# A helical minibinder against bacterial aldoketomutase

The starting design, a 90-residue minibinder, laid two helices against a bacterial aldoketomutase. Structures and outcomes here were all computed, so every statement about binding is a prediction rather than a measurement.

Target: MDRLKFKFVHNNFNVLELGRSMYFYEEALGLKEIRRITAEDGSFILVYLGDGESPFELELTWLRDRKEPYNLGDNEFHLAFAVKDFEAARAKHREMGCIVYENEKMGIYFIADPDGYWLEILPMLPLKK

Starting design: MTEEERRERIRALGWRIILALDKIRKGNLEAKFSFGEEAIEKPVTDETFKEYVEVIFELREKLGKLSGEELEKIEKILEEALEKLEKILQ

The predicted pose of the binder on its target:
């Protein structure tokens, strides 16, 4: 009986500017809006982004009354994305100006979204370890 | 150049414009901006930034419906807009 089995469903980022973030995620990662939930009083908007294949979603939360940048703490949290053409992705992300860290030894790099959330980029090829 | 390659260039220009407007807004630079020569220029503020992002986003959504000639005109407008913004940021 699996009634207590849990599944991954989404990760959330709170964002100051919804349009800026939505444009970033589609341009940088090809993530598109699947659906949204808008509060009747306008106090929040939740936008769910998907890659068109995975059931897992990225939730963007916009709060009307939040005007100050979010404190991301030590920034020791990140979300990871694999890409088929790693070098083309890296070139594009360089042109976008969003790369914040590169680890050539491990063959990965990180980009940051407009609010400073780190996103790991890695190749789709299997890791050798 | 294919129409899809031109749409890609237009989308990239849209992001660079968003980034430039965001820097101007956050830097409290006294600047005015509009798309194209005939549009009314407005100060770059938190509110107009949101309006400009909405315009750019709507344009992105329509690119697949535009002719090659329309795409070329839009690309030129965005290139000129970005050039203007980059001069402000220098």
């Amino acid at each position: 009986m699996d009634r207590l089995k849990f599944k991954f469903v989404h990760n959330n980022f709170n964002v100051l500017e919804l349009g800026r973030s939505m444009y970033f995620y589609e341009e940088a990662l090809g993530l598109k809006e699947i659906r949204r939930i808008t509060a009747e009083d306008g106090s929040f908007i939740l936008v769910y982004l998907g890659d068109g294949e995975s059931p897992f979603e990225l939730e963007l939360t916009w709060l009307r009354d939040r005007k100050e940048p979010y404190n991301l703490g030590d920034n020791e949290f990140h979300l990871a994305f694999a890409v088929k053409d790693f070098e083309a992705a890296r070139a594009k992300h360089r042109e976008m100006g969003c790369i914040v860290y590169e680890n050539e030894k491990m063959g990965i790099y990180f980009i940051a979204d407009p609010d400073g959330y780190w996103l790991e980029i890695l190749p789709m090829l299997p890791l050798k370890k | 150049m294919t129409e899809e390659e031109r749409r890609e260039r237009i989308r990239a220009l849209g992001w660079r414009i968003i980034l430039a407007l965001d820097k101007i807004r956050k830097g409290n630079l006294e600047a005015k901006f509009s798309f194209g020569e005939e549009a009314i220029e407005k100060p770059v503020t938190d509110e107009t930034f949101k309006e400009y992002v909405e315009v750019i986003f709507e344009l992105r959504e329509k690119l697949g419906k535009l002719s090659g000639e329309e795409l070329e005109k839009i690309e030129k407008i965005l290139e000129e807009a970005l050039e203007k913004l980059e001069k402000i940021l220098q």

From the binder's first helix, Trp15 rested on the target's Tyr23, Phe24 and Met96, while Asp22 and Arg25 formed salt bridges with target Arg20 and Glu17. From the second, Ile56, Phe57 and Arg60 gathered around target Tyr23, and Phe49 lay against Glu17 and Arg20. Each trial placed mutations in the best binder design so far and was compared with it.

## Trial 1: Trp15Ala and Phe57Ile

Besides its packing, Trp15 hydrogen-bonded to the target's Met96 backbone; Phe57 touched target Met22 and Tyr23. The variant was less likely to bind, by the model. Ala15 lost Phe24 and the hydrogen bond, and Ile57 reached only Gly19. The smaller side chains probably covered too little nonpolar surface.

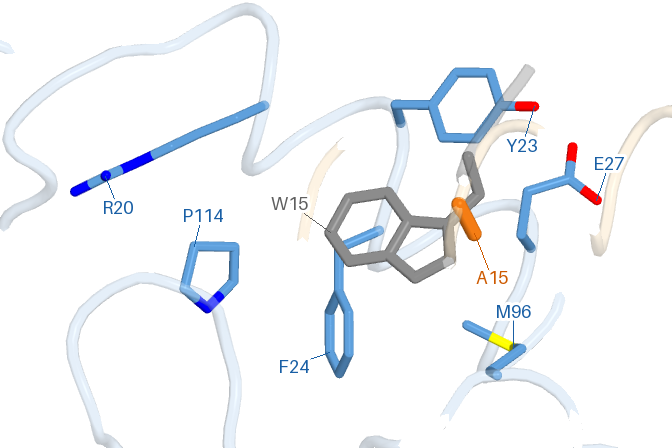
Trp15Ala near target Tyr23, Phe24 and Met96, with the old side chain gray, the new one orange and target residues blue. In every panel, a dashed line is a polar contact in that particular model; a bond that most other predictions lack is treated as absent in the text.

## Trial 2: Trp15Tyr and Arg60Lys

Trp15 was changed alongside Arg60, which bridged to the target's Glu26 and Glu27. The prediction was essentially unchanged, and the starting design stayed. Tyr15 kept the packing and added Pro114, while Lys60 kept the Glu26 bridge but lost Glu27. Preserving a ring and a positive charge seemed sufficient.

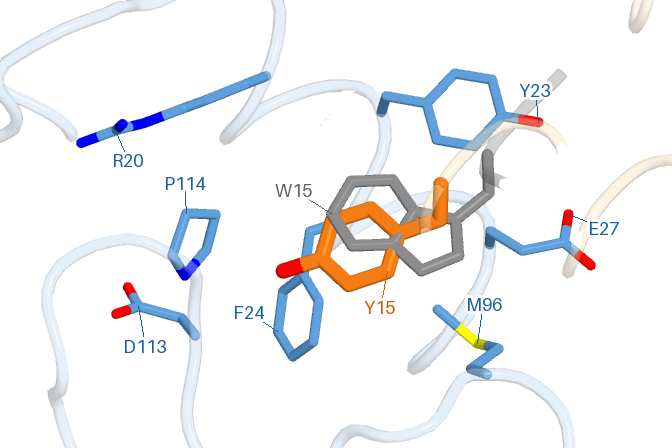
Trp15Tyr among target Tyr23, Phe24, Met96 and Pro114.

## Trial 3: Thr2Ser and Arg60Phe

Thr2, in a loop, had no lasting target contact; Arg60 lay on target Tyr23 beside its glutamate partners. The variant scored far below the starting design, and the model could not place it reliably. Losing a positive charge beside those carboxylates was the likelier cause.

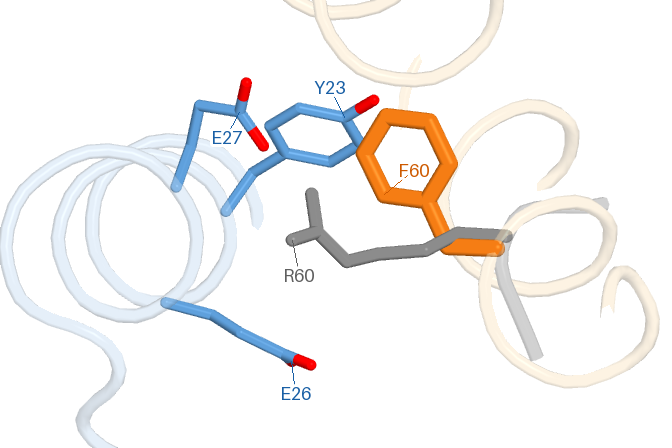
Arg60Phe, overlaid on the earlier design's pose, near target Tyr23, Glu26 and Glu27.

## Trial 4: Trp15Tyr and Phe49Tyr

Trp15 occupied the target's patch around Phe24, and Phe49 leaned on target Glu17 and Arg20 without hydrogen bonding. The pair came out ahead in the prediction and was carried forward. Tyr15 again reached Pro114, and Tyr49 hydrogen-bonded to Glu17 and Arg20. Elsewhere, binder Arg9 and Ala12 engaged target Glu95, as in trial 2. A hydroxyl plausibly suited the charged surroundings of position 49, although neither mutation was tested alone.

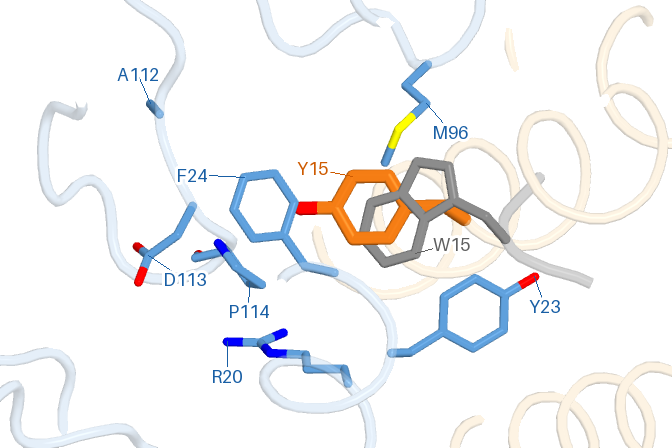
Trp15Tyr beside target Tyr23, Phe24, Met96 and Pro114.

## Trial 5: Ile10Val and Tyr15Arg

In the first helix, Ile10 only grazed target Tyr23, whereas Tyr15 nestled among Tyr23, Phe24, Met96 and Pro114. By the model, this variant was much less likely to bind, and no dependable placement emerged. A charged arginine probably fitted poorly in that largely nonpolar patch.

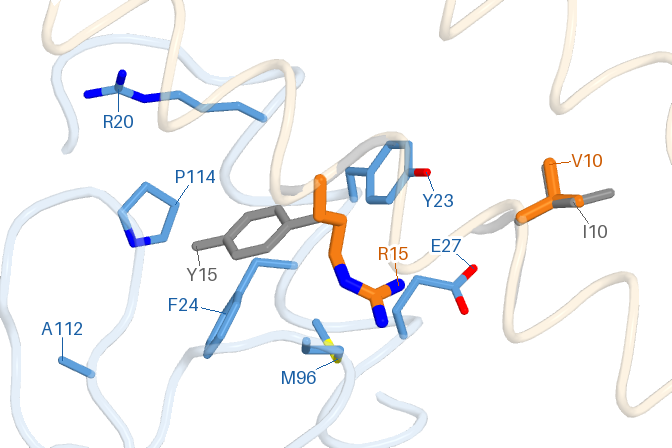
Tyr15Arg and Ile10Val, overlaid on the earlier design's pose, near target Tyr23, Phe24 and Met96.

## Trial 6: Ile10Leu and Tyr49Phe

Ile10 lay at the fringe of target Tyr23, and Tyr49 hydrogen-bonded to target Glu17 and Arg20. The variant fell far behind in the prediction. Leu10 made no lasting contact, and Phe49 retained packing without the hydrogen bonds. This supported a role for the hydroxyl, though the change at position 10 may also have hurt.

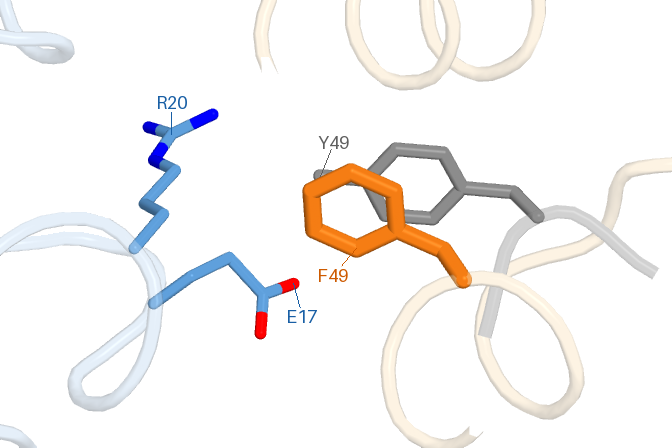
Tyr49Phe beside target Glu17 and Arg20.

## Trial 7: Asp22Glu and Arg60Val

Asp22 paired with target Arg20, and Arg60 with target Glu26 and Glu27. The result scored far below the best design so far, with no trustworthy model of the complex. Valine, like phenylalanine earlier, removed the charge at position 60, though the longer Glu22 might also have been awkward near target Glu17.

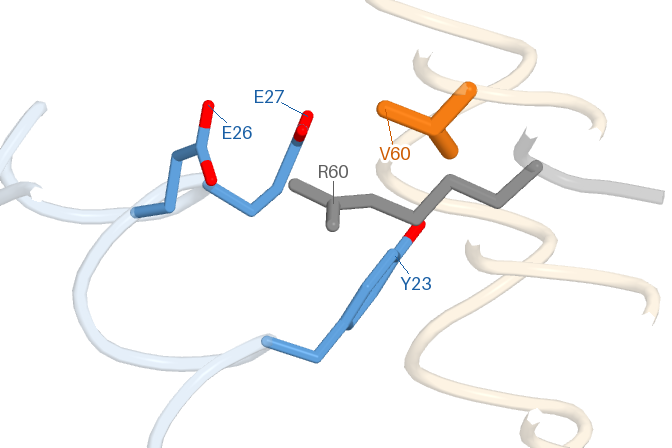
Arg60Val near target Tyr23, Glu26 and Glu27.

## Trial 8: Glu8Asp and Tyr49His

Glu8, in the first helix, lay against target Lys92 and formed a salt bridge with it; Tyr49 held target Glu17 and Arg20. The model judged the variant less likely to bind. Asp8 kept the bridge without the packing, while His49 lost steady contact, perhaps because histidine lacked tyrosine's reach.

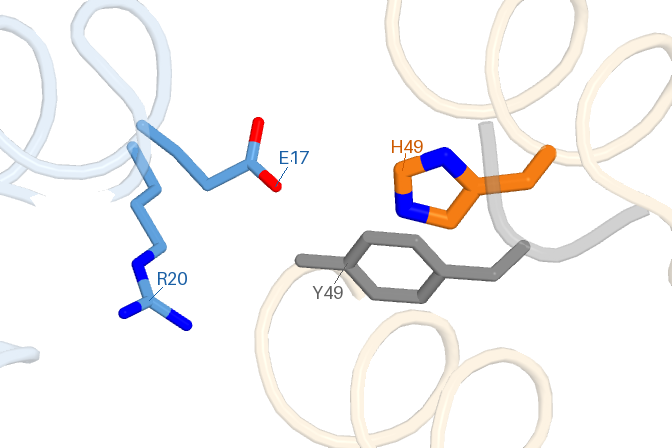
Tyr49His beside target Glu17 and Arg20.

## Trial 9: Ala12Arg and Ile18Tyr

Both sites were in the first helix, Ala12 against target Glu95 and Met96 and Ile18 against target Arg20. The variant came out far behind in the prediction, its position uncertain. Either larger side chain could have crowded the interface.

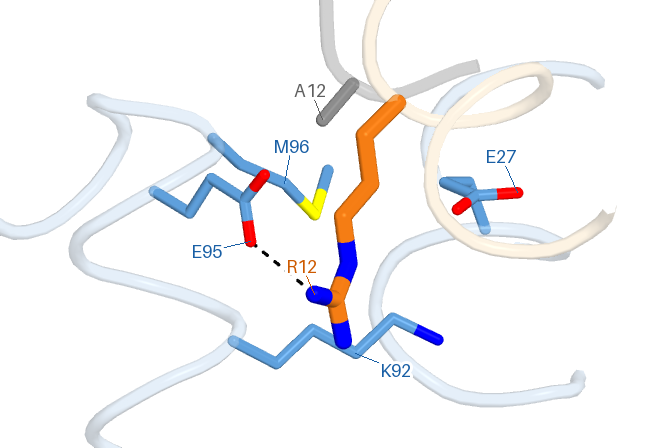
Ala12Arg near target Lys92, Glu95 and Met96.

## Trial 10: Tyr49Glu and Phe57Thr

Tyr49 bonded to target Glu17 and Arg20, while Phe57 covered target Gly19, Arg20 and Tyr23. Binding became much less likely, by the model. Glu49 merely brushed Arg20, and Thr57 scarcely reached Tyr23. Removing both rings probably loosened the second helix's hold, and target Glu17 may have repelled the new acid.

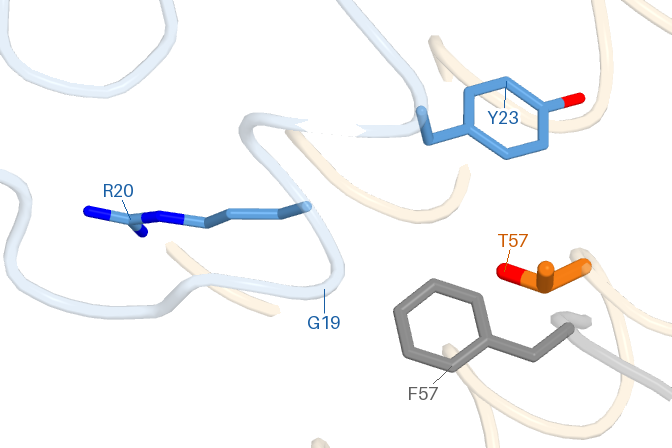
Phe57Thr beside target Gly19, Arg20 and Tyr23.

## Trial 11: Ala12Trp and Arg25Tyr

Ala12 sat against target Glu95 and Met96, and Arg25 bridged to target Glu17. The variant scored far below the best design so far and could not be positioned with confidence. Excess bulk at position 12 would agree with trial 9, but the loss of Arg25's charge was also a candidate.

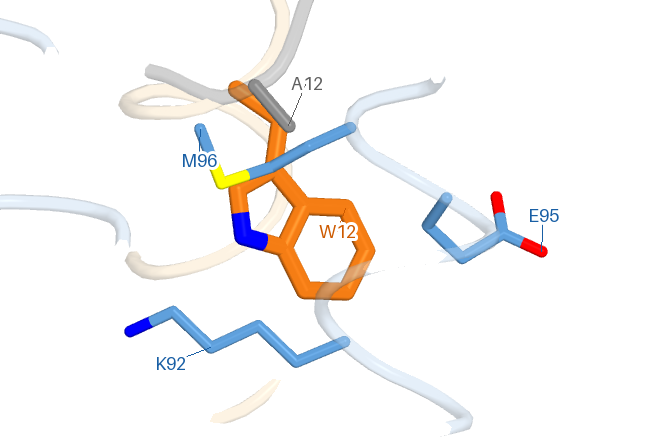
Ala12Trp near target Lys92, Glu95 and Met96.

## Trial 12: Tyr15Trp and Arg60Lys

Tyr15 filled the target's nonpolar patch, and Arg60 spanned target Glu26 and Glu27. This combination came out behind in the prediction. Trp15 regained its hydrogen bond to the Met96 backbone, but Lys60 bridged only to Glu26, and binder Arg9 lost its bridge to target Glu95. Thinner charge pairing may have mattered, although trial 2 had tolerated lysine with similar contacts.

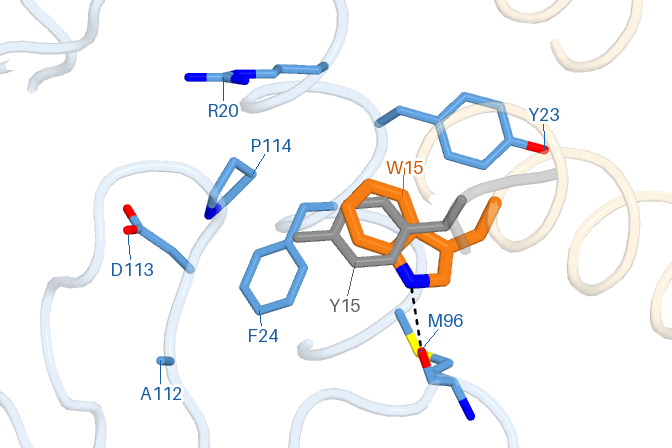
Tyr15Trp among target Tyr23, Phe24, Met96 and Pro114.

## Trial 13: Arg11Tyr and Phe57Asp

Arg11, in the first helix, had a backbone hydrogen bond with target Tyr23 and a salt bridge with Glu27; Phe57 covered target Gly19, Arg20 and Tyr23. The model found the variant much less likely to bind and gave no reliable arrangement. Either removing Arg11's charge or putting an acid in the ring's place could explain this.

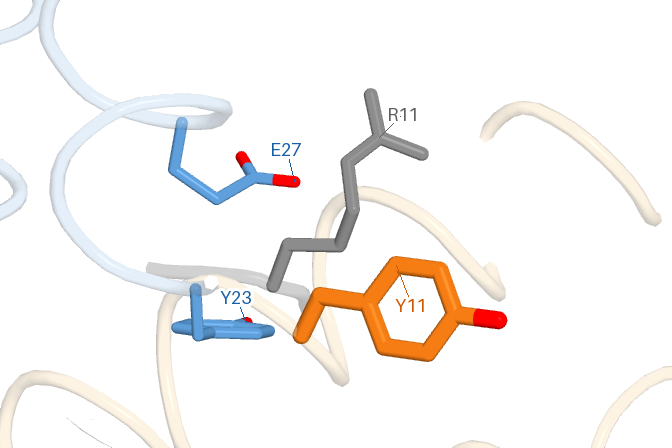
Arg11Tyr near target Tyr23 and Glu27.

## Trial 14: Glu8Ile and Lys26Asp

Glu8 paired with target Lys92, while Lys26, also in the first helix, sat near the like-charged target Arg20. The variant scored level with the best design so far and was not kept. Ile8 still touched Lys92, Asp26 had no lasting partner, and binder Tyr49 lost target Glu17. Relief of repulsion may have offset the lost interactions, or none mattered much.

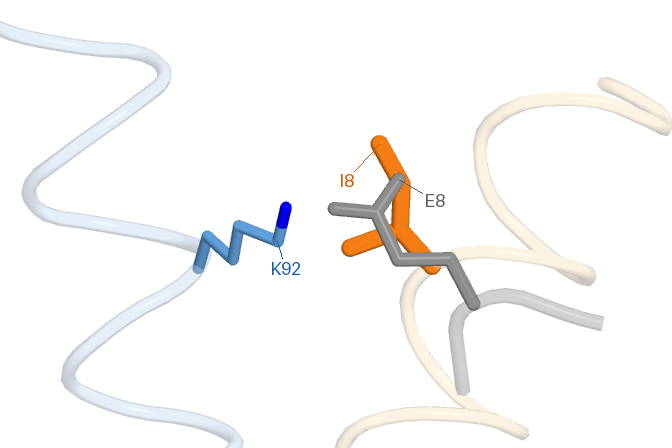
Glu8Ile beside target Lys92.

## Trial 15: Leu19Val and Leu29Ile

Leu19, in the first helix, touched target Pro114; Leu29, in a loop, had no steady target partner. The variant was more likely to bind, by the model, and became the best design so far. Neither new residue held a target contact, and binder Tyr15 also left Pro114. The contacts did not explain the gain.

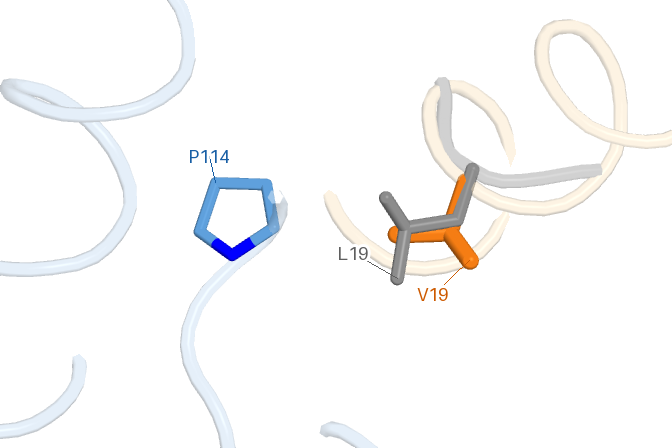
Leu19Val near target Pro114.

## Trial 16: Ala12Val and Tyr15Trp

Ala12 met target Glu95 and Met96, while Tyr15 lay on target Tyr23, Phe24 and Met96. The pair scored above the best design so far and was kept. Val12 retained alanine's partners, and Trp15 extended to Arg20 and Pro114 without the Met96 hydrogen bond. The two plausibly filled the surface more completely. Since tryptophan had been part of a setback in trial 12, any benefit probably depended on context.

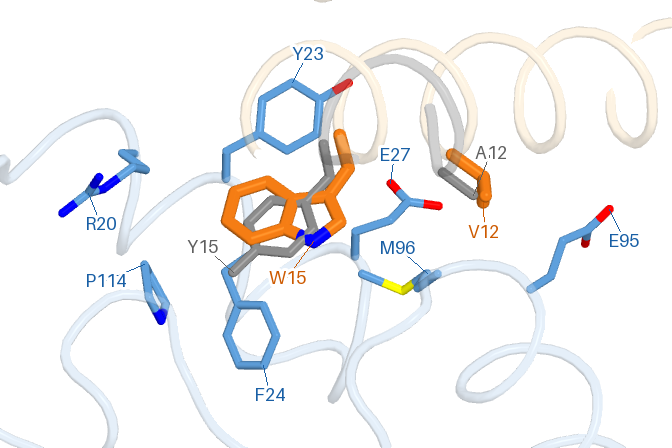
Tyr15Trp and Ala12Val among target Tyr23, Phe24, Glu95, Met96 and Pro114.

## The final design

The design from trial 16 was the best overall, coming out far ahead of the start in the prediction, with a confidently modelled interface. It carried Ala12Val, Leu19Val, Leu29Ile and Phe49Tyr, and position 15 had returned to tryptophan.

Final design: MTEEERRERIRVLGWRIIVALDKIRKGNIEAKFSFGEEAIEKPVTDETYKEYVEVIFELREKLGKLSGEELEKIEKILEEALEKLEKILQ

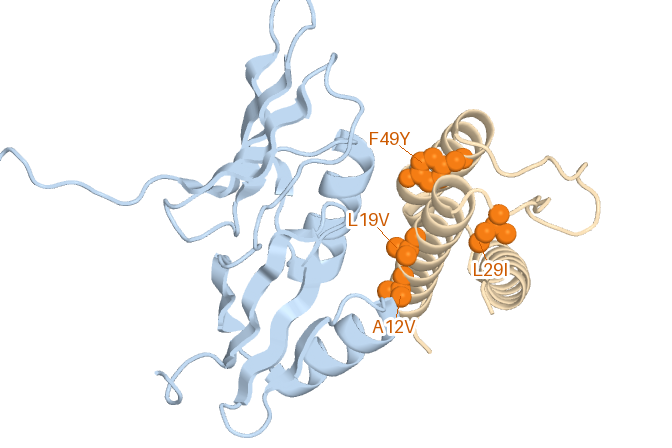
The whole final complex, with the target pale blue, the binder pale orange and side chains that differ from the start as orange spheres.

## What this target wants from a binder

The predictions favored an aromatic center with charged partners around it. Binder position 15 suited tryptophan or tyrosine against target Tyr23, Phe24 and Met96, and position 57 suited phenylalanine over Gly19, Arg20 and Tyr23. Position 49 favored tyrosine, whose hydroxyl could engage Glu17 and Arg20, while position 12 suited a small nonpolar residue against Glu95 and Met96.

At binder position 60, the predictions favored a positive charge, preferably arginine, facing target Glu26 and Glu27. The leading designs also kept binder Arg11, Asp22 and Arg25, which in the final model paired with target Glu27, Arg20 and Glu17, respectively.

The changes to avoid, as predicted, were small or charged residues at 15 and 57, bulky ones at 12, uncharged ones at 60 and replacement of Tyr49. Because mutations came in pairs, each preference remains an inference, firmest where several trials agreed.